# Redesigning a minibinder for a PfkB family carbohydrate kinase

The target is a PfkB family carbohydrate kinase from Micrococcales.

Target sequence, which may be one domain of the protein: MHTTPLTEAAPRETTADNRHVLVVGEALVDVVHRADGSVAEHPGGSLANVALTLGRLGRDARLATWLGHDAHGEAVRAWLDDSAVTLTPGSTDAPTTSVATAHLDAHGAATYEFDLEWRVPAGTAPDAGTLAVHTGSIAAVLEPGASDVRALVAAARDTATITYDPNARPALMGDPADARTRIE

Starting minibinder: EKYEVEVDDEEFEVEFEGRKVTITNLDDRSEKASAKYRENSDSAFAQIPGKDGETYGFLFNLKDRR

The two are predicted to dock like this:
């Protein structure tokens, strides 16, 4: 690359527009058991969906997440790959993939079960090609990954734009007696 | 162990049993959610629907409270 613009329009510095958004957060499978005995499984996760949306809009989206080498993890990876989302190294090192399960009965009753694990893969960090770091949702609150996210954000704030996904209003329940202090 | 918690005028029952916590909406007992603490984790998270399209997230930390 070379030339200045006819005077300064050297091919724009943006010709290396290979910058990416680093999305840091959860991916999981939603499993739905219906009253008729059918079972449906849907890849999901708030931050995985953000990465997927970015990829569909033409942005180089990279997702640092926490998936297992199991059937659920394979489904999530396939789903993300179909939308050109790249997983960062270590994103498949979880013992098992997180799962949220819903049991729906014929009377409209619903029971939900959450079996989640969240960590930021070791070595996750923005680099010179990182336009922004995006996180939020469960990733910002579920330990130990939430602490990892805070450290990553602190280290990145001078080098990349930091954005957060606004969440549903979580209640923090450390001590049952303290549950009420985190009202949305 | 069972506890009652109020969030935005809705009441929930929270029950801890081993490595599982269960939340029941006391204003619509057909709505229940549970969360499991993974091994080596003191934290668990669940979501449960409320009224009017609200969704409440509950974050649990299993700290020693003694």
């Amino acid at each position: 690359m070379h030339t200045t613009p006819l005077t300064e329009a050297a091919p724009r510095e943006t010709t290396a527009d290979n910058r990416h958004v680093l999305v840091v957060g959860e991916a999981l499978v939603d499993v739905v058991h219906r009253a008729d005995g059918s079972v449906a499984e849907h890849p999901g996760g708030s931050l995985a969906n953000v990465a997927l949306t970015l990829g569909r809009l033409g942005r180089d989206a990279r997702l640092a997440t926490w998936l297992g080498h199991d059937a659920h993890g394979e489904a999530v990876r396939a789903w993300l790959d179909d939308s050109a989302v790249t997983l960062t190294p270590g994103s498949t090192d979880a013992p098992t993939t997180s799962v949220a399960t819903a049991h729906l009965d014929a009377h409209g009753a619903a029971t939900y079960e959450f079996d989640l694990e969240w960590r930021v893969p070791a070595g996750t960090a923005p680099d010179a090609g990182t336009l922004a770091v995006h996180t939020g949702s469960i990733a910002a609150v579920l330990e130990p990954g939430a602490s990892d996210v805070r450290a990553l954000v602190a280290a990145a704030r001078d080098t990349a734009t930091i954005t957060y996904d606004p969440n549903a209003r979580p209640a923090l329940m450390g001590d049952p007696a303290d549950a009420r202090t985190r009202i949305e | 162990e069972k506890y009652e918690v109020e969030v935005d005028d809705e009441e929930f029952e929270v029950e801890f049993e081993g490595r599982k916590v269960t939340i029941t909406n006391l204003d619509d007992r057909s709505e229940k959610a549970s969360a499991k603490y993974r091994e080596n984790s003191d934290s668990a998270f669940a979501q449960i629907p409320g009224k009017d399209g609200e969704t409440y997230g509950f974050l649990f930390n299993l700290k020693d409270r003694r």

All structures and effects on binding described here come from computation, not from measurement.

## 1. What do glutamine at 38 and leucine at 44 do?

R38->Q/A44->L is predicted to bind far more weakly than the starting design, which remains the current lead. The binder's R38 sits in a loop, where it forms salt bridges with the target's D115 and E117, hydrogen bonds to T96 and the D115 backbone, and rests against L116. Binder A44, in strand 5, only grazes target L142.

The variant cannot be placed reliably on the target, so its new contacts are unknown. Glutamine can hydrogen bond but has no positive charge to offer this acidic patch. That is a plausible cause, although the bulkier leucine could also contribute.

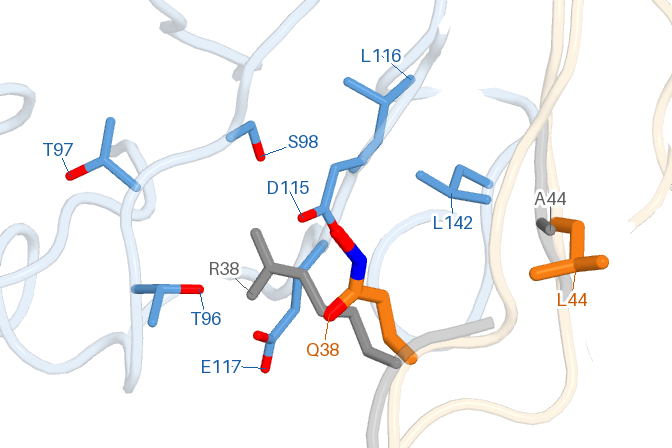
R38->Q/A44->L, with old side chains in gray, new ones in orange and target residues, including T96, D115, E117 and L142, in blue. The close-ups each come from a single predicted structure, whose polar contacts are dashed; the text goes by what most predictions agree on, which may be fewer bonds.

## 2. How about methionine at 34 and valine at 55?

S34->M/T55->V is expected to hurt, and it is dropped. The binder's S34, in strand 4, makes backbone hydrogen bonds with the target's Y112 and F114, as neighboring strands do in a sheet. Methionine keeps these bonds and adds contact with target E113. In binder strand 6, T55 brushes the target's A168 and R169, while valine finds no lasting partner.

Elsewhere, binder R38 gains a hydrogen bond to the backbone of target T96, and binder R65 leaves target P176. These mixed gains and losses do not clearly explain the result.

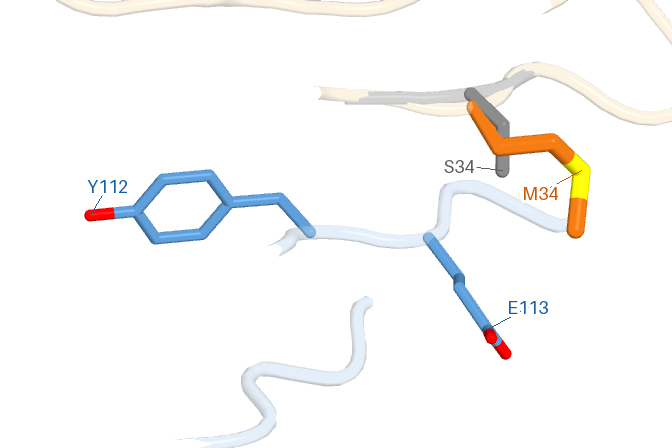
S34->M beside the target's Y112 and E113.

## 3. What happens with histidine at 38 and proline at 43?

With R38->H/S43->P, predicted affinity falls sharply, and the current lead stays. No dependable model of the complex emerges. Histidine is shorter than arginine and mostly uncharged at neutral pH, so it probably cannot maintain the salt bridges to the target's D115 and E117.

The binder's S43 lies against target E143 in the current lead. Proline there removes a backbone NH and could distort strand 5, so either change may be responsible.

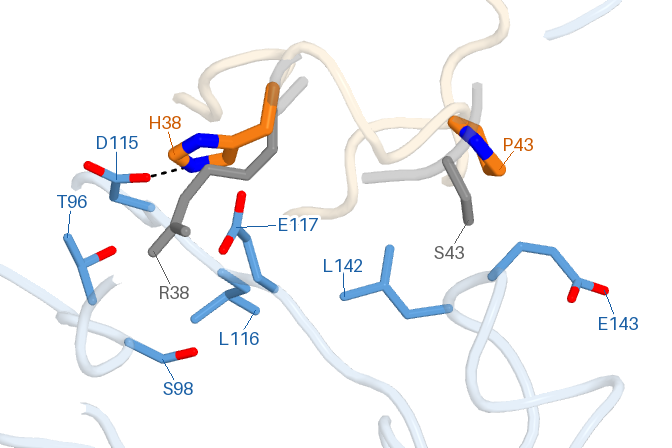
R38->H/S43->P with target residues including T96, D115, E117 and E143.

## 4. What comes of isoleucine at 8 and arginine at 44?

D8->I/A44->R is predicted to be strongly deleterious and is set aside. The binder's loop residue D8 forms a salt bridge with target R169, which isoleucine cannot make. Arginine at 44 puts a long, charged side chain where a small alanine skims the target's hydrophobic L142. Both are reasonable suspects, but the variant's position on the target is too uncertain to show what either does.

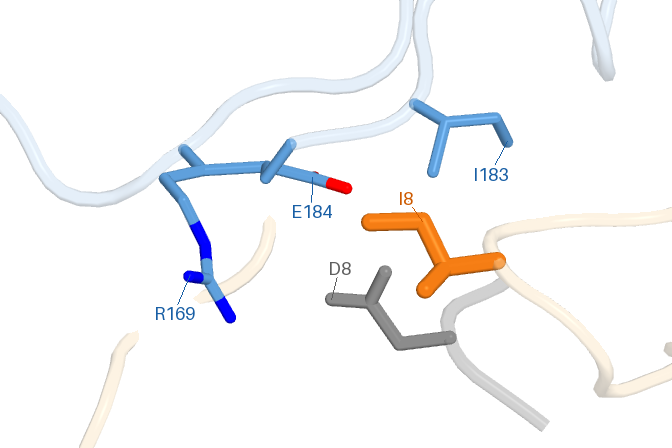
D8->I laid onto the earlier design's pose, with the target's R169, I183 and E184.

## 5. How do threonine at 6 and tryptophan at 45 fare?

E6->T/F45->W is predicted to bind more tightly and becomes the current lead. The binder's F45, in strand 5, sits against a hydrophobic patch formed by the target's L116, I138 and V141. Tryptophan meets the same residues, and its larger ring may cover them more fully.

In binder strand 1, E6 has only marginal contact with the target's R180 and I183, and threonine has none that persists. The binder's F16 and R65 also lose contact with target P176, and binder E54 loses its salt bridge to target R169. Tryptophan seems the likelier source of the gain, though it is not tested alone.

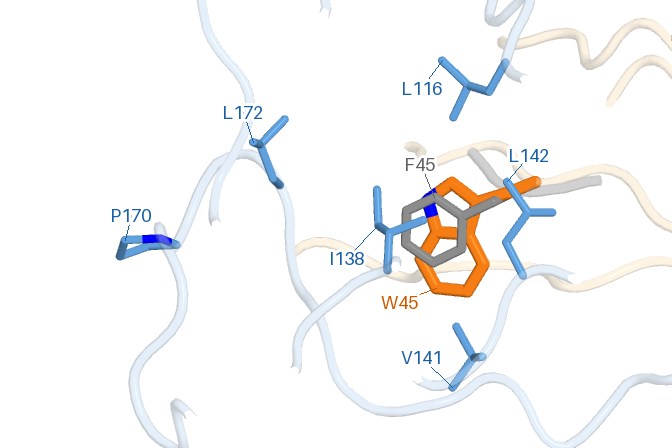
F45->W among target residues including L116, I138 and V141.

## 6. What about phenylalanine at 32 and glutamate at 49?

K32->F/P49->E is expected to hurt badly, so neither change is kept. In binder strand 4, phenylalanine preserves K32's backbone hydrogen bond with target Y112 and adds contact with T111. The binder's Y3 and F16 also reach target I183.

In binder strand 5, however, P49 rests against target Y112, and glutamate gives up that contact. Proline rings often sit well on aromatic side chains, so exchanging one for a flexible, charged residue may cost more than the new contacts return.

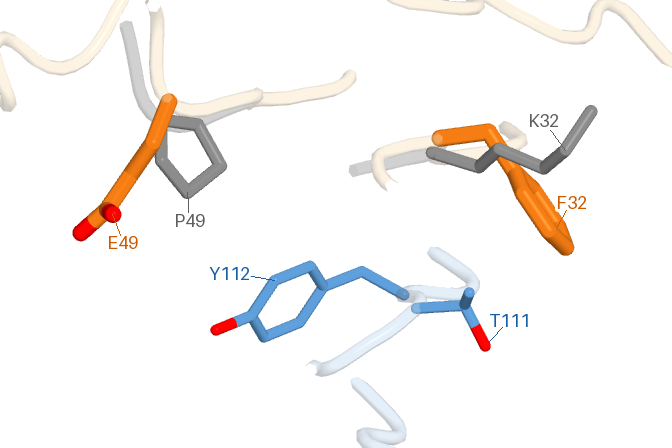
K32->F/P49->E next to the target's T111 and Y112.

## 7. What is the effect of tyrosine at 61 and glutamine at 65?

Predicted affinity falls with N61->Y/R65->Q, leaving the current lead in place. In that design, neither N61 in binder strand 6 nor R65 in the following loop holds a stable contact with the target. Tyrosine reaches target L172, while glutamine remains unengaged. The binder also shifts, perhaps to accommodate the ring, but the contacts offer no clear reason for the loss.

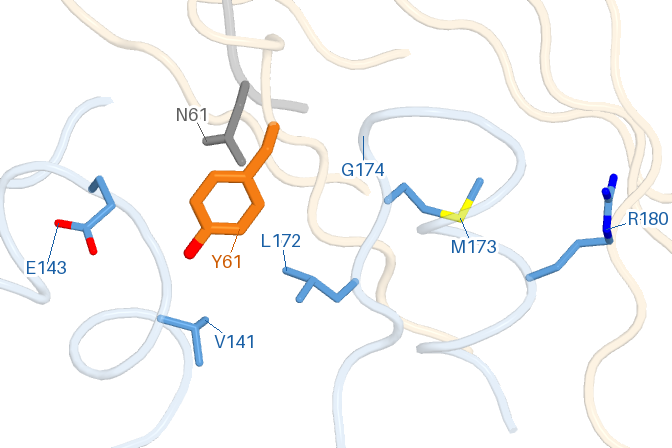
N61->Y with target residues including V141, L172 and M173.

## 8. What if positions 34 and 58 both become arginine?

S34->R/F58->R is predicted to bind much more weakly and is discarded. The binder's S34 pairs through its backbone with the target's Y112 and F114, whereas binder F58, in strand 6, has no persistent target contact in the current lead.

The variant yields no trustworthy bound arrangement. A long side chain at 34 might disturb the strand pairing, or replacing a hydrophobic ring with a charge at 58 might unsettle the binder's own fold.

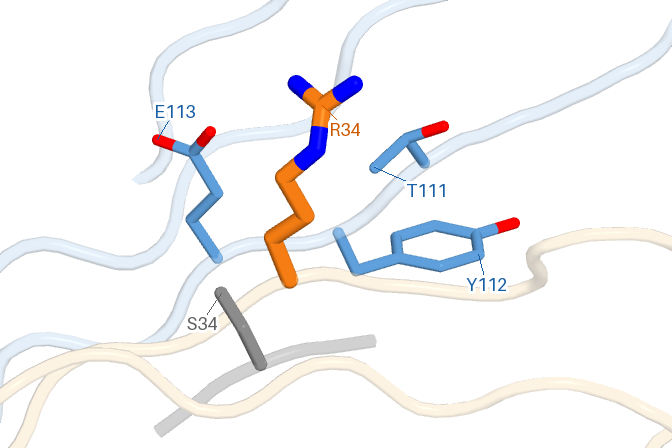
S34->R laid onto the earlier design's pose, beside the target's T111, Y112 and E113.

## 9. What do lysines at 3 and 31 do?

Y3->K/E31->K is predicted to be beneficial, and both changes join the current lead. In binder strand 1, Y3 lies against target R182, a contact that lysine loses. In strand 4, E31 only skirts the target's G108, A110 and Y112, but K31 hydrogen bonds to the G108 backbone and settles against A110.

The binder shifts, and its S30 gains a backbone hydrogen bond with target A110. Lysine's side chain can donate a hydrogen bond to a backbone carbonyl, which a charged glutamate's cannot. This may help secure the end of the strand pairing, though the change at 3 could share the credit.

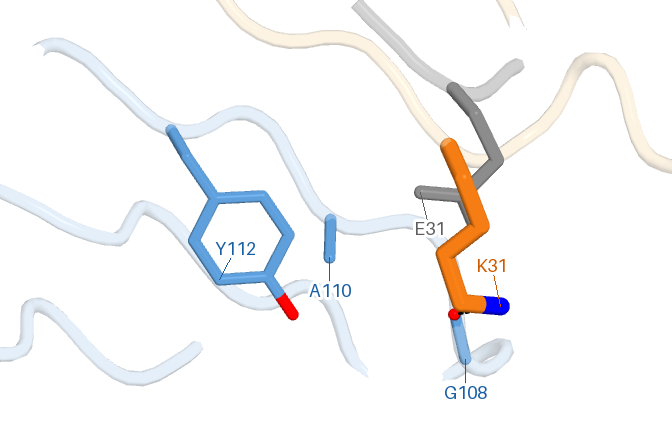
E31->K near the target's G108, A110 and Y112.

## 10. What follows from phenylalanine at 45 and valine at 60?

W45->F/F60->V sends predicted affinity steeply down and is not carried forward. Phenylalanine at binder position 45 still meets the target's L116, I138 and V141, but with a smaller ring. In binder strand 6, F60 lies against target M173, whereas valine contacts I183 instead, and the binder moves on the target.

The result fits a preference for tryptophan at 45, but losing the aromatic ring beside the target's methionine may matter as much.

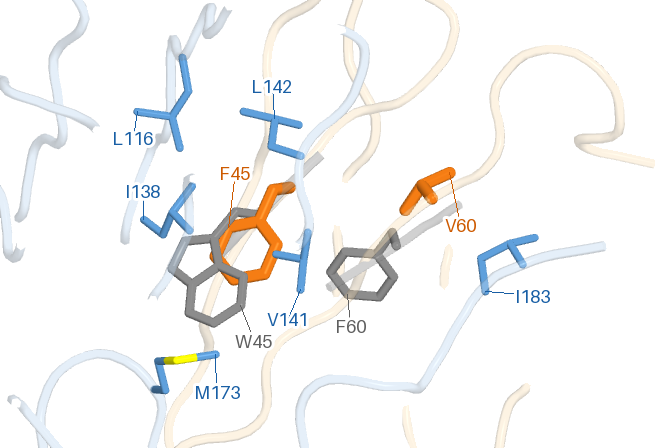
W45->F/F60->V with target residues including L116, I138, V141, M173 and I183.

## 11. How does the binder respond to isoleucine at 38 and threonine at 47?

R38->I/Q47->T is expected to hurt severely, and the current lead stands. The modelling does not settle on a convincing complex. Isoleucine's side chain can supply neither R38's salt bridges to the target's D115 and E117 nor its hydrogen bond to T96. In binder strand 5, Q47 leans on target F114, which the shorter threonine may not reach.

Glutamine, histidine and isoleucine at 38 all accompany large predicted losses. Each comes with another change, but together they suggest that the arginine is an anchor.

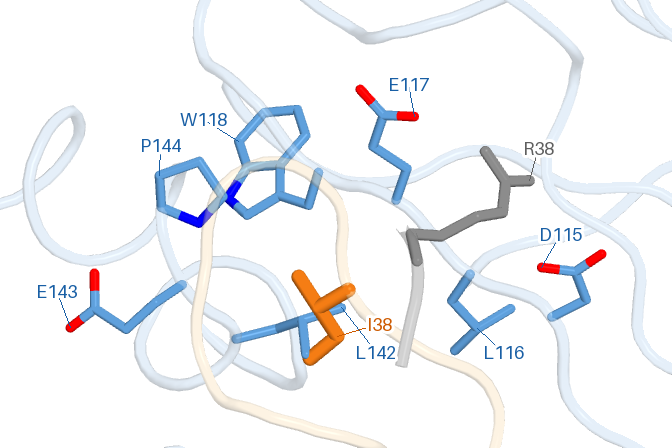
R38->I laid onto the earlier design's pose, with target residues including D115, L116 and E117.

## 12. What about lysine at 5 and methionine at 30?

V5->K/S30->M is predicted to be highly deleterious, and it is left behind. The binder's V5, in strand 1, makes only light contact with target M173. Its loop residue S30 sits against target A109 and shares a backbone hydrogen bond with A110.

Where the variant would sit is unclear. Methionine might crowd the close approach to those alanines, while lysine brings a charge near a hydrophobic surface.

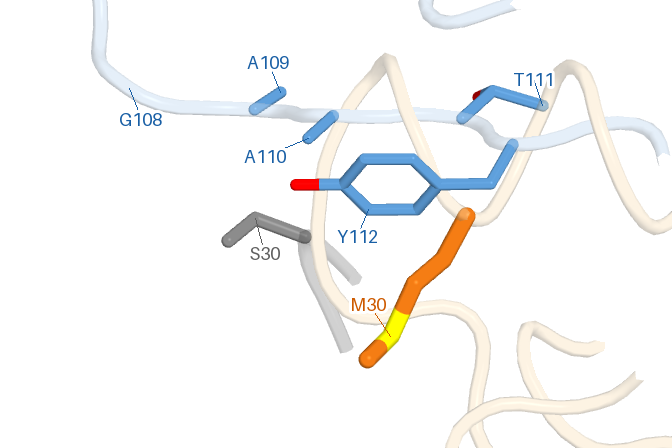
S30->M laid onto the earlier design's pose, alongside target residues G108 to Y112.

## 13. What happens with aspartate at 34 and threonine at 43?

S34->D/S43->T is predicted to bind far more weakly, so the current lead is retained. Threonine at binder position 43 behaves like serine, touching target E143 and hydrogen bonding to its backbone. Aspartate at 34 keeps the backbone bonds to the target's Y112 and F114 but presses a negative charge against E113.

Repulsion is a likely contributor here. It cannot explain the methionine and arginine variants, however, so the broader inference is that a small, neutral residue suits position 34.

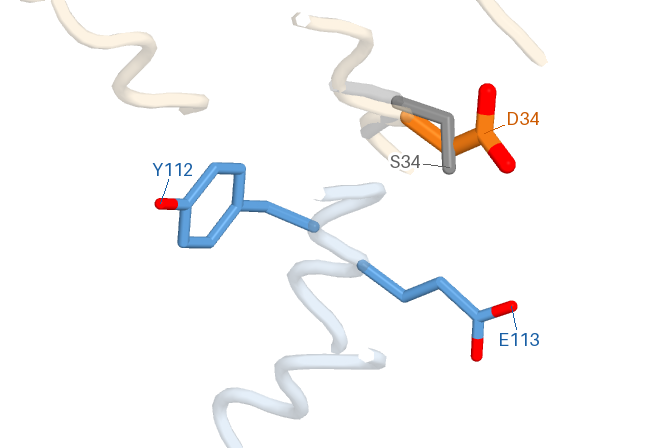
S34->D beside the target's Y112 and E113.

## 14. How do threonine at 4 and proline at 57 fare?

Predicted affinity rises with E4->T/G57->P, making this variant the current lead. Binder position 4, in strand 1, has no lasting target contact before or after. G57, in strand 6, has by this stage lost the backbone hydrogen bond to target A171 that it makes in the starting design. Proline restores the bond and nestles against target P170.

Proline has no backbone NH, but its carbonyl can accept a hydrogen bond, and its rigidity may hold that group in place. The binder also shifts, with its W45 trading target V141 for F114. The contacts point to proline, although its effect is not isolated.

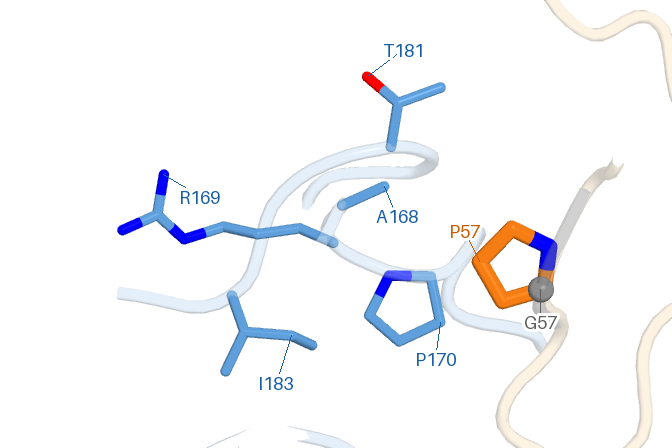
G57->P with target residues including A168, R169 and P170.

## 15. What do valine at 33 and tyrosine at 45 do?

A33->V/W45->Y is expected to hurt greatly and is not adopted. In binder strand 4, A33 contacts target Y112, and valine reaches F114 as well. Tyrosine at 45 keeps the target's L116 and I138 but exchanges F114 for V141. Meanwhile, the binder's S30 loses its backbone bond to target A110, and its K31 lets go of the target's G108 and A110.

The bulkier valine may pry open that end of the strand pairing, or tyrosine's hydroxyl may sit poorly in the hydrophobic patch.

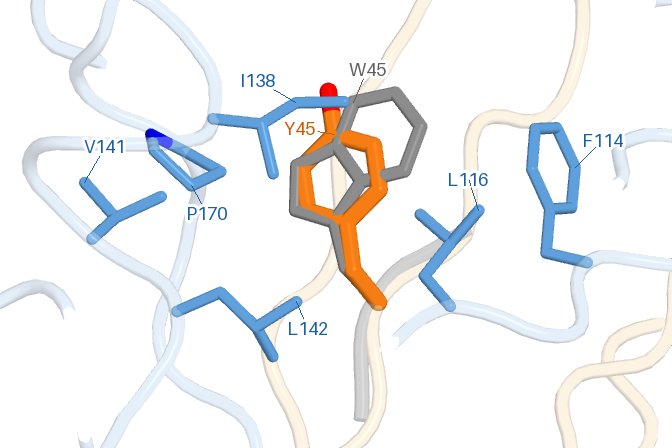
W45->Y among target residues including F114, L116, I138 and V141.

## The resulting design

The best design is variant 14, which carries Y3->K/E4->T/E6->T/E31->K/F45->W/G57->P and is predicted to bind far more tightly than the starting minibinder.

Final sequence: EKKTVTVDDEEFEVEFEGRKVTITNLDDRSKKASAKYRENSDSAWAQIPGKDGETYPFLFNLKDRR

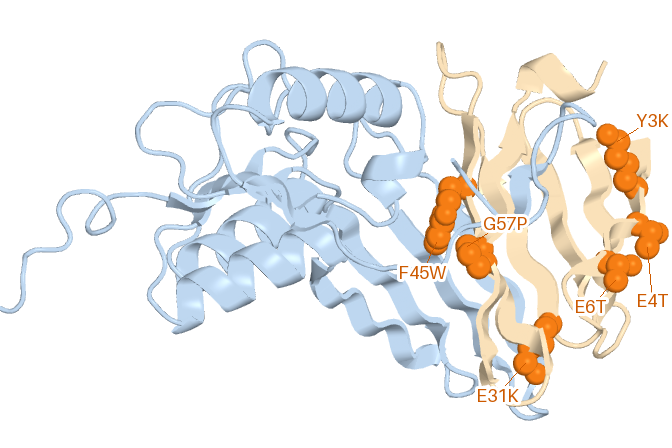
The whole final complex, with the target in pale blue, the binder in pale orange and the side chains that differ from the start as orange spheres.

## What this target wants from a binder

Because every variant pairs two changes, preferences at single positions are inferences. The predictions favor backbone pairing between binder residues 30 to 36 and the target strand from A110 to F114. Small residues suit binder positions 30, 33 and 34, with lysine at 31 to reach the backbone of target G108. Just beyond, they favor arginine at binder position 38 against the target's acidic D115 and E117.

In binder strand 5, the predictions favor tryptophan at 45 against the target's F114, L116 and I138, and proline at 49 against target Y112. Binder strand 6 adds backbone bonds to the target's A171 and M173. Here the best design offers proline at 57 for target P170 and hydrophobic side chains at 58 to 60 for the surface around target L172 and M173.

The predictions argue against removing the binder's charge at 38, shrinking its aromatic rings at 45 and 60, or putting charges at 5, 49 and 58. They also disfavor an acid beside target E113 and added bulk at binder positions 30 and 32 to 34, even where that bulk makes new contacts.